# Nanobody variants against 5-hydroxyisourate hydrolase

The target was 5-hydroxyisourate hydrolase: MSKLSTHILNTSNGLPAAGVKVTYRANGVIVASALTNSDGRVENLLNGAALTTGKHTLTFEVSGYFAAQEQESFFSDINVDFLVNDLNRNYHVPLLLSPFSFTTYRGS

The starting nanobody, numbered sequentially along its chain: QLQLVESGGGLVQAGGSMRLSCAASGSIIGSFIGWHRQAPGKQRELVAAIFRDFIVYDDSVKGRFTISRDNTKNTVYLQMNSLKVEDTAVYYCARVDLSGTGSTYWGQGTQVTVSS

In silico complex, binder last:
């Protein structure tokens, strides 16, 4: 079964970002929500659902995380849209997160 | 399993320079890799890290420390200039594997002592 995972790293302190709520949508329909674990990961957002083709969205709710760090942040929610066209692979979408910028990409 | 081996620590006079090396047993391409330090009685804190085109420094070391890497040697360096007594700490190399199956890896640390 394919997996969809994410990993959040706080690049301002070099540590995983635990406790960030991540919501996964497939073609606009919510499939799952989860909090990142102590290693900053959600290991599988499909949660038993089959991967489908089309537009997929991860929503990272980062404002509460930065508030708990006593850091000012530019972001409230970060939305990342990506396309799935190969159903026979895993997808990993890391987020490199700082208070005023982020980077994401298709990971391994 | 990736291994990280720090070297280059030791005793140095304030105002002096020192270079730390972190040799990885495998490729560091695509890694968030860098240096943390822990002074006695304090929490471990990020000093510097590098990932692709991103370089991050703690404010206390900007202008004095330079992080660099050599992908052919799988090694990350920390050049430390204008050292101060408050830079005294154990310096740890850390690599965050951003892959879906990866982990955070830490070296065993190297002591840097800056005497006045």
């Amino acid at each position: 079964m394919s997996k969809l995972s994410t990993h959040i790293l706080n690049t301002s302190n070099g540590l995983p970002a635990a406790g960030v709520k991540v919501t996964y949508r497939a073609n606009g329909v919510i499939v799952a929500s989860a909090l990142t674990n102590s290693d900053g990961r959600v290991e599988n957002l499909l949660n038993g659902a089959a991967l489908t083709t089309g537009k997929h969205t991860l929503t990272f709710e980062v404002s509460g995380y930065f508030a708990a760090q006593e850091q000012e942040s530019f972001f409230s929610d970060i939305n990342v849209d990506f396309l799935v066209n190969d159903l026979n692979r895993n997808y990993h979408v890391p987020l490199l997160l700082s208070p005023f910028s982020f980077t994401t990409y298709r990971g391994s | 399993q990736l291994q990280l081996v720090e070297s280059g620590g030791g005793l140095v006079q304030a105002g002096g320079s020192m270079r730390l090396s972190c040799a990885a047993s495998g490729s560091i391409i695509g890694s968030f890799i860098g240096w943390h330090r822990q002074a006695p009685g304090k929490q471990r804190e990020l000093v510097a890290a590098i990932f692709r085109d991103f370089i991050v420094y703690d404010d206390s070391v900007k202008g004095r420390f330079t992080i660099s890497r050599d992908n052919t040697k799988n090694t990350v360096y920390l050049q430390m200039n204008s050292l101060k007594v408050e830079d005294t700490a154990v310096y740890y190399c850390a690599r965050v594997d951003l892959s879906g199956t990866g982990s955070t890896y830490w070296g065993q640390g190297t002591q840097v002592t800056v005497s006045s």

All structures and binding effects here were computed rather than measured, and may be mistaken.

## The CDR loops and target residues R41 and H92

The first design put G102I into the nanobody's CDR3, and was expected to hurt badly compared with the starting baseline. The backbone of G102 had hydrogen-bonded to target R41, whereas the mutant could not be placed on the target with confidence. Glycine allows backbone shapes that a branched isoleucine resists, and the loop may have needed one of them.

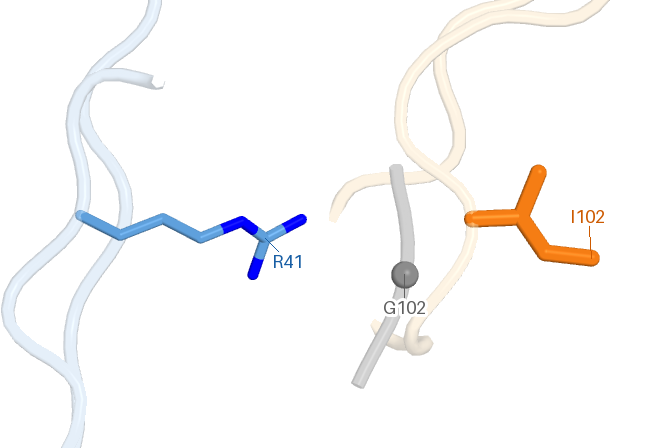
G102I beside target R41, with the old side chain in gray, the new one in orange and target residues in blue. These views use one predicted model apiece and draw its polar contacts as dashes; the text counts only contacts that most of the models share.

For F54A+T104D, the predicted effect was strongly negative. F54 in CDR2 had no consistent target contact, and T104 in CDR3 only grazed target D39, yet the pair left no reliable model of the complex. An aspartate near D39 could cause charge repulsion, but this design could not separate that from losing the phenylalanine ring.

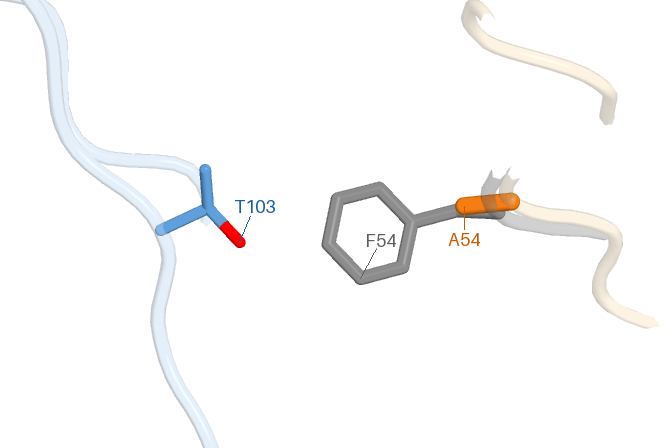
F54A near target T103, with the variant overlaid on the baseline pose.

S99I+G100E was also expected to hurt considerably. Both original CDR3 residues had hydrogen-bonded through their backbones to target H92, with S99 also reaching target R41 and G100 the backbone of target S108. The variant had no dependable pose, perhaps because one or both larger side chains disturbed this close approach.

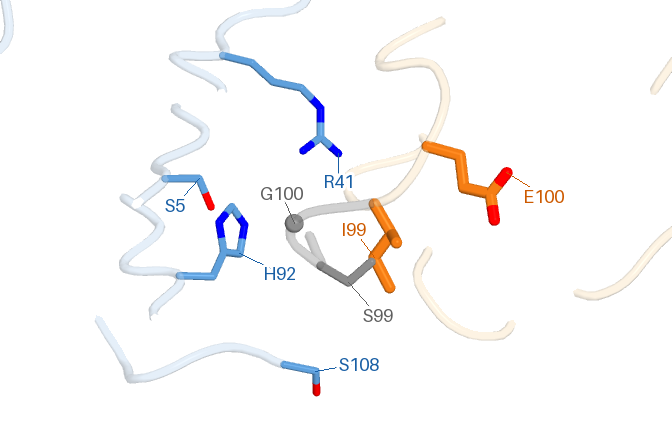
S99I+G100E with target S5, R41, H92 and S108.

On its own, F54G had a large negative predicted effect. The nanobody's placement became uncertain, which the contacts did not explain, since F54 had no stable partner on the target. Glycine may have loosened CDR2.

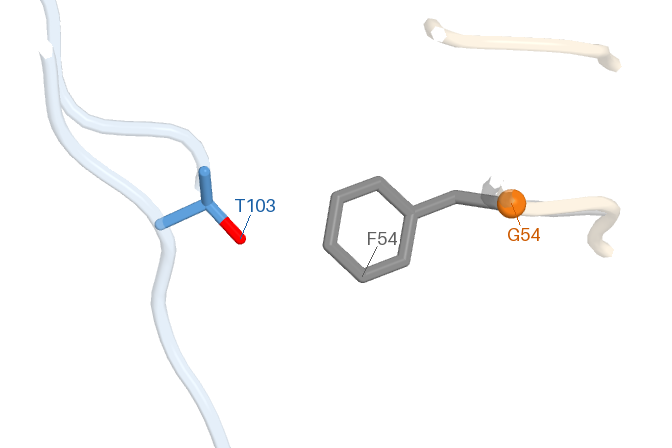
F54G superimposed on the baseline pose, near target T103.

## The aromatic residues of CDR1 and CDR2

The combination F32T+S99T was expected to hurt a great deal. F32 in CDR1 had rested against target L9 and T11, while the S99 backbone bonded to target R41 and H92. No convincing complex emerged, and either the smaller side chain at 32 or the added branch at 99 could have been responsible.

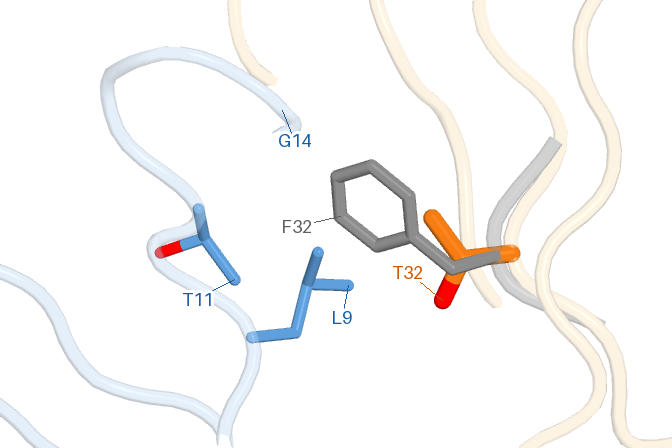
F32T from F32T+S99T, overlaid on the baseline pose with target L9, T11 and G14.

With F51Y in CDR2, the predicted effect was sharply negative. F51 had packed against target L96 and Y105, and the tyrosine version could not be positioned reliably. Tyrosine adds only a hydroxyl, but that group can be costly in a greasy contact if it lacks room or a hydrogen-bond partner.

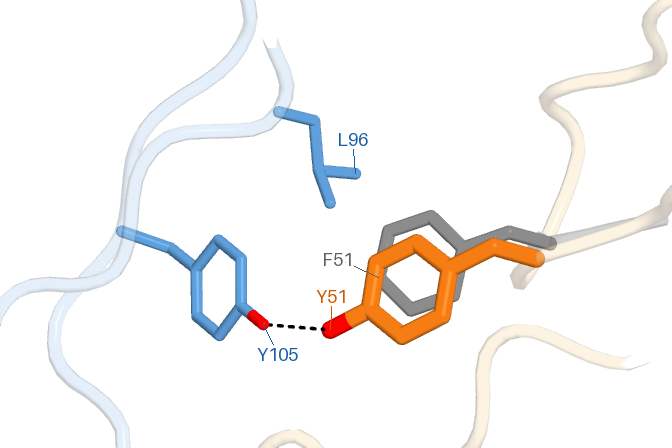
F51Y next to target L96 and Y105.

F32T was then tried alone, and was expected to hurt severely. Again there was no trustworthy pose, so this mutation did not need S99T to do damage. Threonine was probably too short and polar to replace the ring against target L9 and T11.

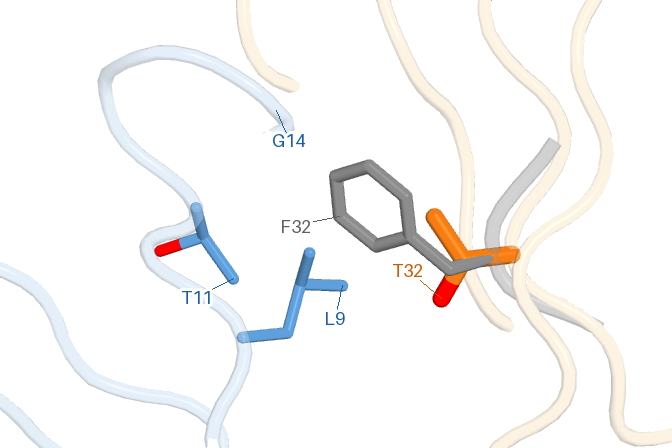
The single mutation F32T on the baseline pose, with target L9, T11 and G14.

F32L+D97L gave a strongly negative prediction. It replaced both the ring against target L9 and T11 and a CDR3 aspartate whose backbone bonded to target R41, leaving the binding mode unresolved. Leucine kept position 32 hydrophobic, but with D97 changed too, its fit there remained an open question.

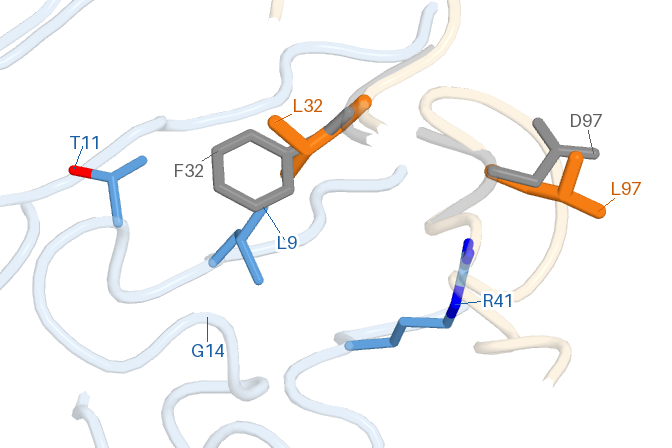
F32L+D97L laid over the baseline pose, with target L9, T11, G14 and R41.

## CDR3 along the target's strands

G100A was expected to help substantially, and became the new baseline. Alanine kept the backbone hydrogen bonds to target H92 and S108, added one to target R41, and packed against H92. Its methyl group plausibly filled a small space while steadying the loop in a shape suited to those bonds.

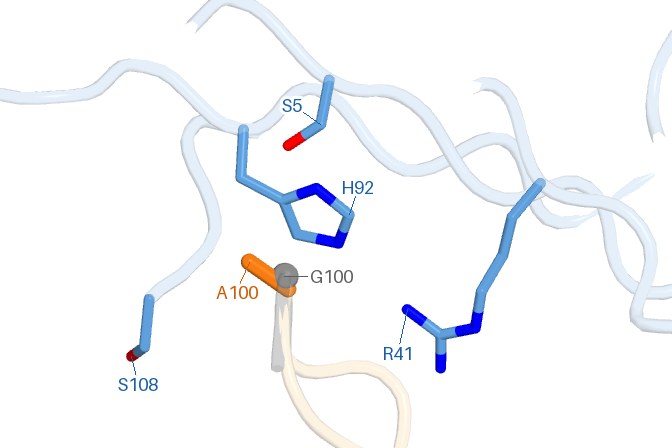
G100A among target S5, R41, H92 and S108.

On that baseline, the predicted effect of V96Y was large and negative. Valine had made a compact hydrophobic contact with target L9, while the tyrosine variant found no credible pose. The long aromatic side chain may have been more than this spot could hold.

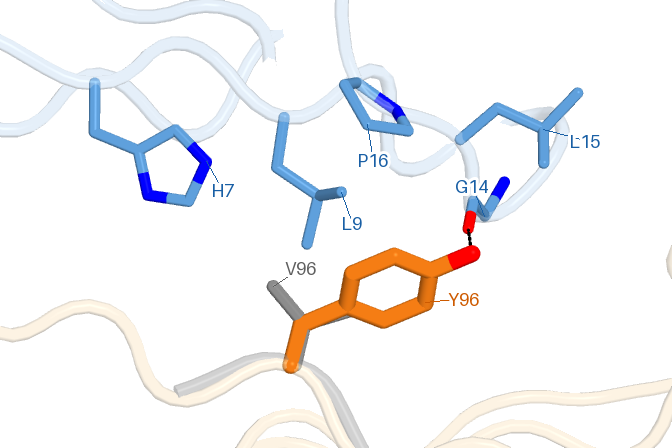
V96Y with target H7, L9, G14, L15 and P16.

T101I was expected to hurt markedly. Threonine and isoleucine each only brushed target R41, so the contacts offered no explanation. The threonine hydroxyl might have mattered to the loop's own shape or its exposure to water.

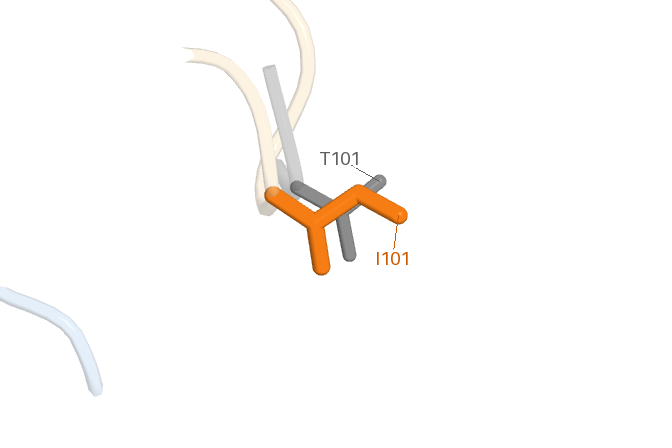
T101I, with no target residue near enough to be drawn.

For D97Y+A100Y, the prediction was heavily negative. Y97 retained the backbone bond to target R41. Y100 kept its backbone bonds to target R41 and S108 and reached target K3 with both packing and a hydrogen bond, but lost its packing and bond with target H92. Exchanging H92 for K3 may have been a poor trade, although neither mutation was tested alone.

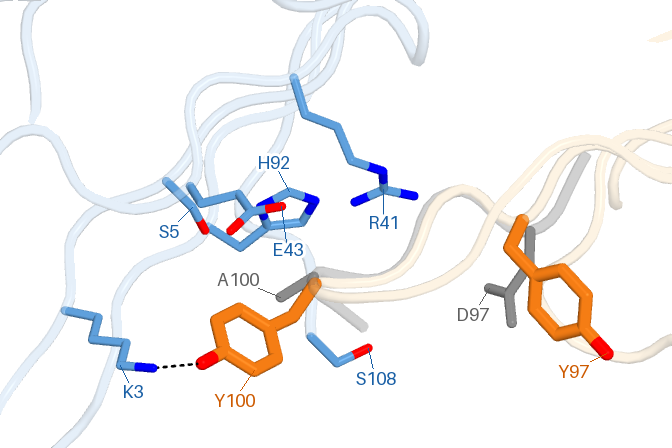
D97Y+A100Y with target K3, S5, R41, E43, H92 and S108.

V96H was expected to make little difference, and the baseline kept its valine. Histidine preserved the contact with target L9, added packing against target P16 and hydrogen-bonded to the backbone of target G14. The cost of burying a polar ring may have cancelled those gains. Evidently the modelled site could accept a ring smaller than tyrosine's.

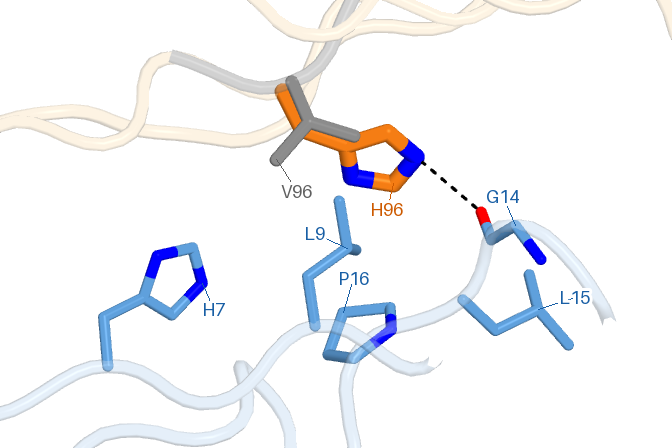
V96H with target H7, L9, G14, L15 and P16.

The predicted effect of A100L was negative. Leucine packed against target N90 and H92 and kept the backbone bond to target R41, while the nanobody's L98 gained contact with target H7. However, the backbone bonds from position 100 to target H92 and S108 disappeared, suggesting that the extra bulk shifted the loop.

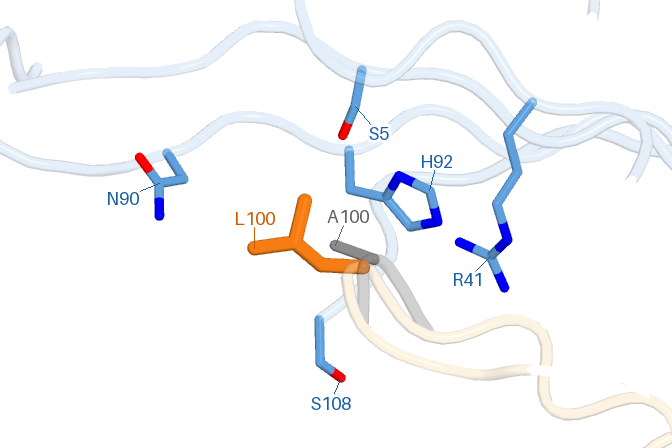
A100L beside target S5, R41, N90, H92 and S108.

A100P was likewise expected to hurt. Proline still lay against target H92 and bonded through its backbone to target R41, but lost the hydrogen bonds to H92 and target S108. Its rigid ring and missing backbone NH could account for that. The nanobody's F54 also lost a contact with target T11 that it made in this baseline.

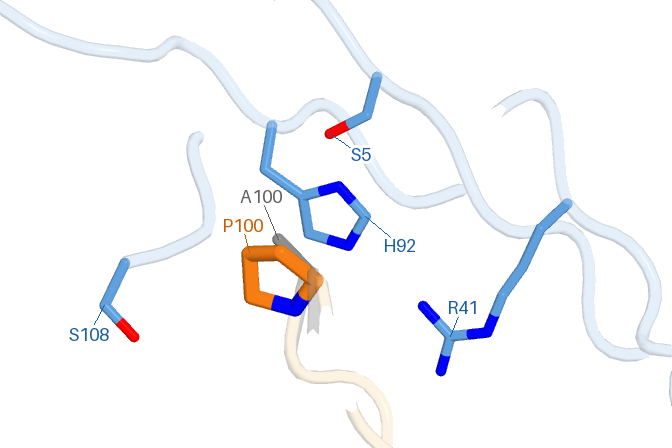
A100P beside target S5, R41, H92 and S108.

## Around target H7, T11 and L96

L98M+S103K had a positive predicted effect, and both mutations joined the baseline. M98 kept leucine's packing against target L9 and L96 and its backbone bond to target H92, and also reached target H7, plausibly because methionine is longer and more flexible. K103, like the serine before it, only skimmed target D39 and R41, though its charge might have complemented D39. The gain could not be assigned to either mutation alone.

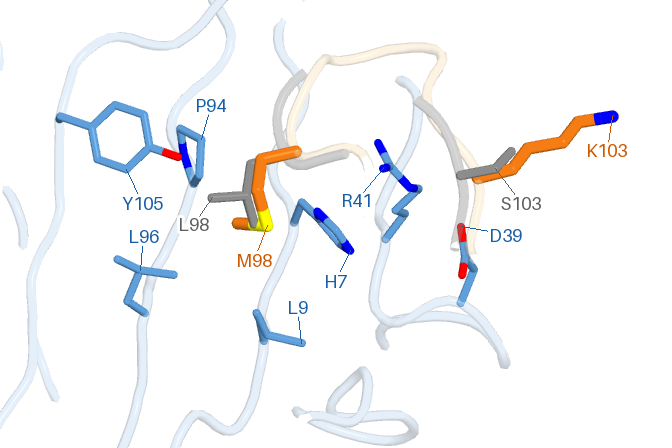
L98M+S103K with target H7, L9, D39, R41, P94, L96 and Y105.

In CDR2, F54L was expected to help and was carried forward. Both side chains packed against target T11, and over in CDR3, A100 regained its backbone-to-backbone bond with target S108. Leucine may have supplied hydrophobic bulk that glycine and alanine lacked while fitting more easily than phenylalanine, although the local contacts showed no difference.

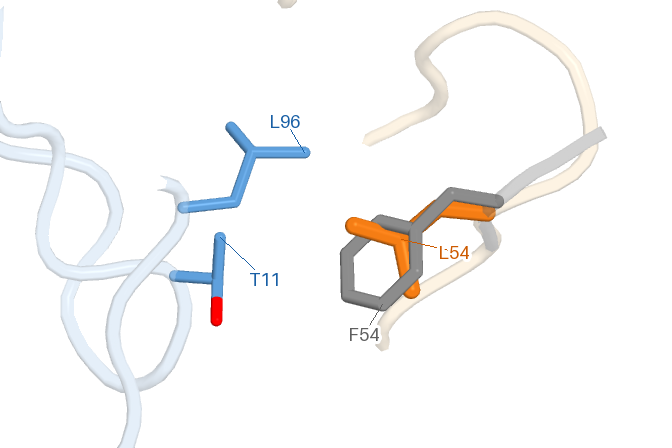
F54L near target T11 and L96.

With M98N, the predicted effect was strongly negative. Asparagine hydrogen-bonded to target H7 and Y105, and retained the H7 packing and the backbone bond to target H92. It gave up target L9 and L96, however, and the nanobody's F51 lost its contact with Y105. New polar bonds apparently could not make up for uncovering the two leucines.

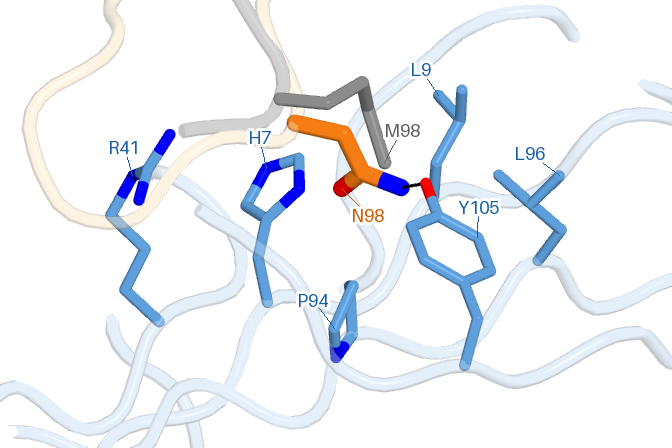
M98N with target H7, L9, R41, P94, L96 and Y105.

D97S+A100S was expected to hurt greatly. Both serines kept the existing contacts, with S97 adding a backbone bond to target H7 and S100 a further bond to the backbone of target S108. Elsewhere, the nanobody's framework residue H36 lost contact with target L15, and its L54 with target T11. A change in CDR3 may have tilted the nanobody at the expense of distant packing, but the mutations' separate roles were unknown.

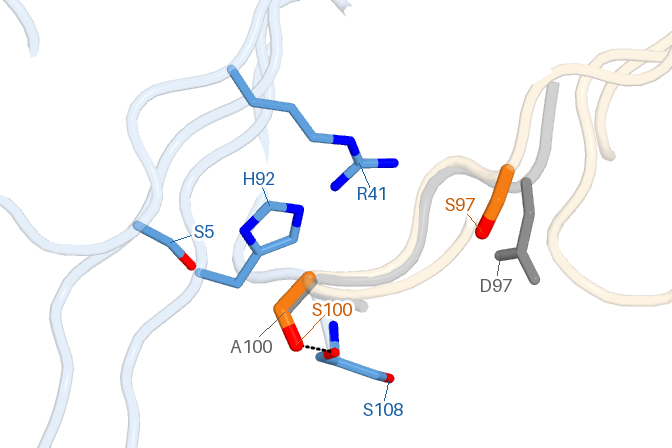
D97S+A100S with target S5, R41, H92 and S108.

## The whole interface

The best-ranked design carried F54L+L98M+G100A+S103K, and its predicted advantage over the start was large.

Its sequence: QLQLVESGGGLVQAGGSMRLSCAASGSIIGSFIGWHRQAPGKQRELVAAIFRDLIVYDDSVKGRFTISRDNTKNTVYLQMNSLKVEDTAVYYCARVDMSATGKTYWGQGTQVTVSS

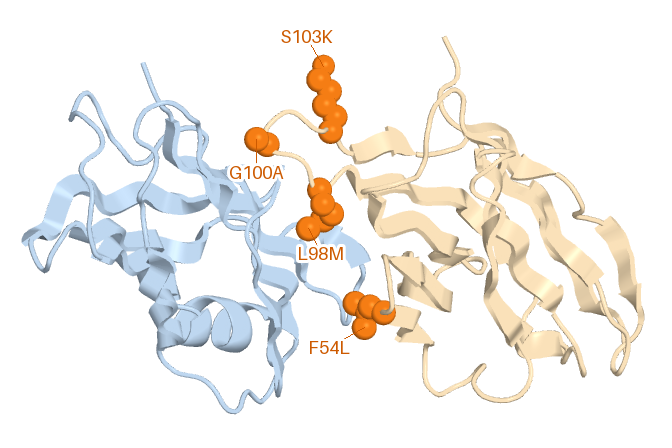
The whole final complex, with the target in pale blue, the nanobody in pale orange and side chains that differ from the start as orange spheres.

The predictions favored hydrophobic cover for target L9, L96 and their neighbors. In the final model, nanobody F32, V96 and M98 converged on L9, M98 also reached target H7 and L96, and F51 lay against target L96 and Y105. Phenylalanine was preferred at 32 and 51, valine or histidine at 96, and leucine at 54, against target T11. Position 98 favored a nonpolar side chain, with methionine ranking best in the company of K103. Around this core, nanobody H36, L46 and W106 covered target N13 to L15, R52 met target Y105, and T104 hydrogen-bonded to target D39.

They also favored a CDR3 backbone held close to target R41, H92 and S108, with hydrogen bonds from nanobody positions 97 to 100 and 102. Alanine ranked best at 100, apparently large enough to pack yet small enough to preserve those bonds, and the best design retained D97, S99, T101 and G102.

The predictions argued against bulk or proline at 100, isoleucine at 101 or 102, tyrosine at 51 or 96, glycine at 54, and small polar residues at 32 or 98. Extra hydrogen bonds were not enough to raise a design's rank, and where they came with lost hydrophobic packing, the expected binding was much weaker.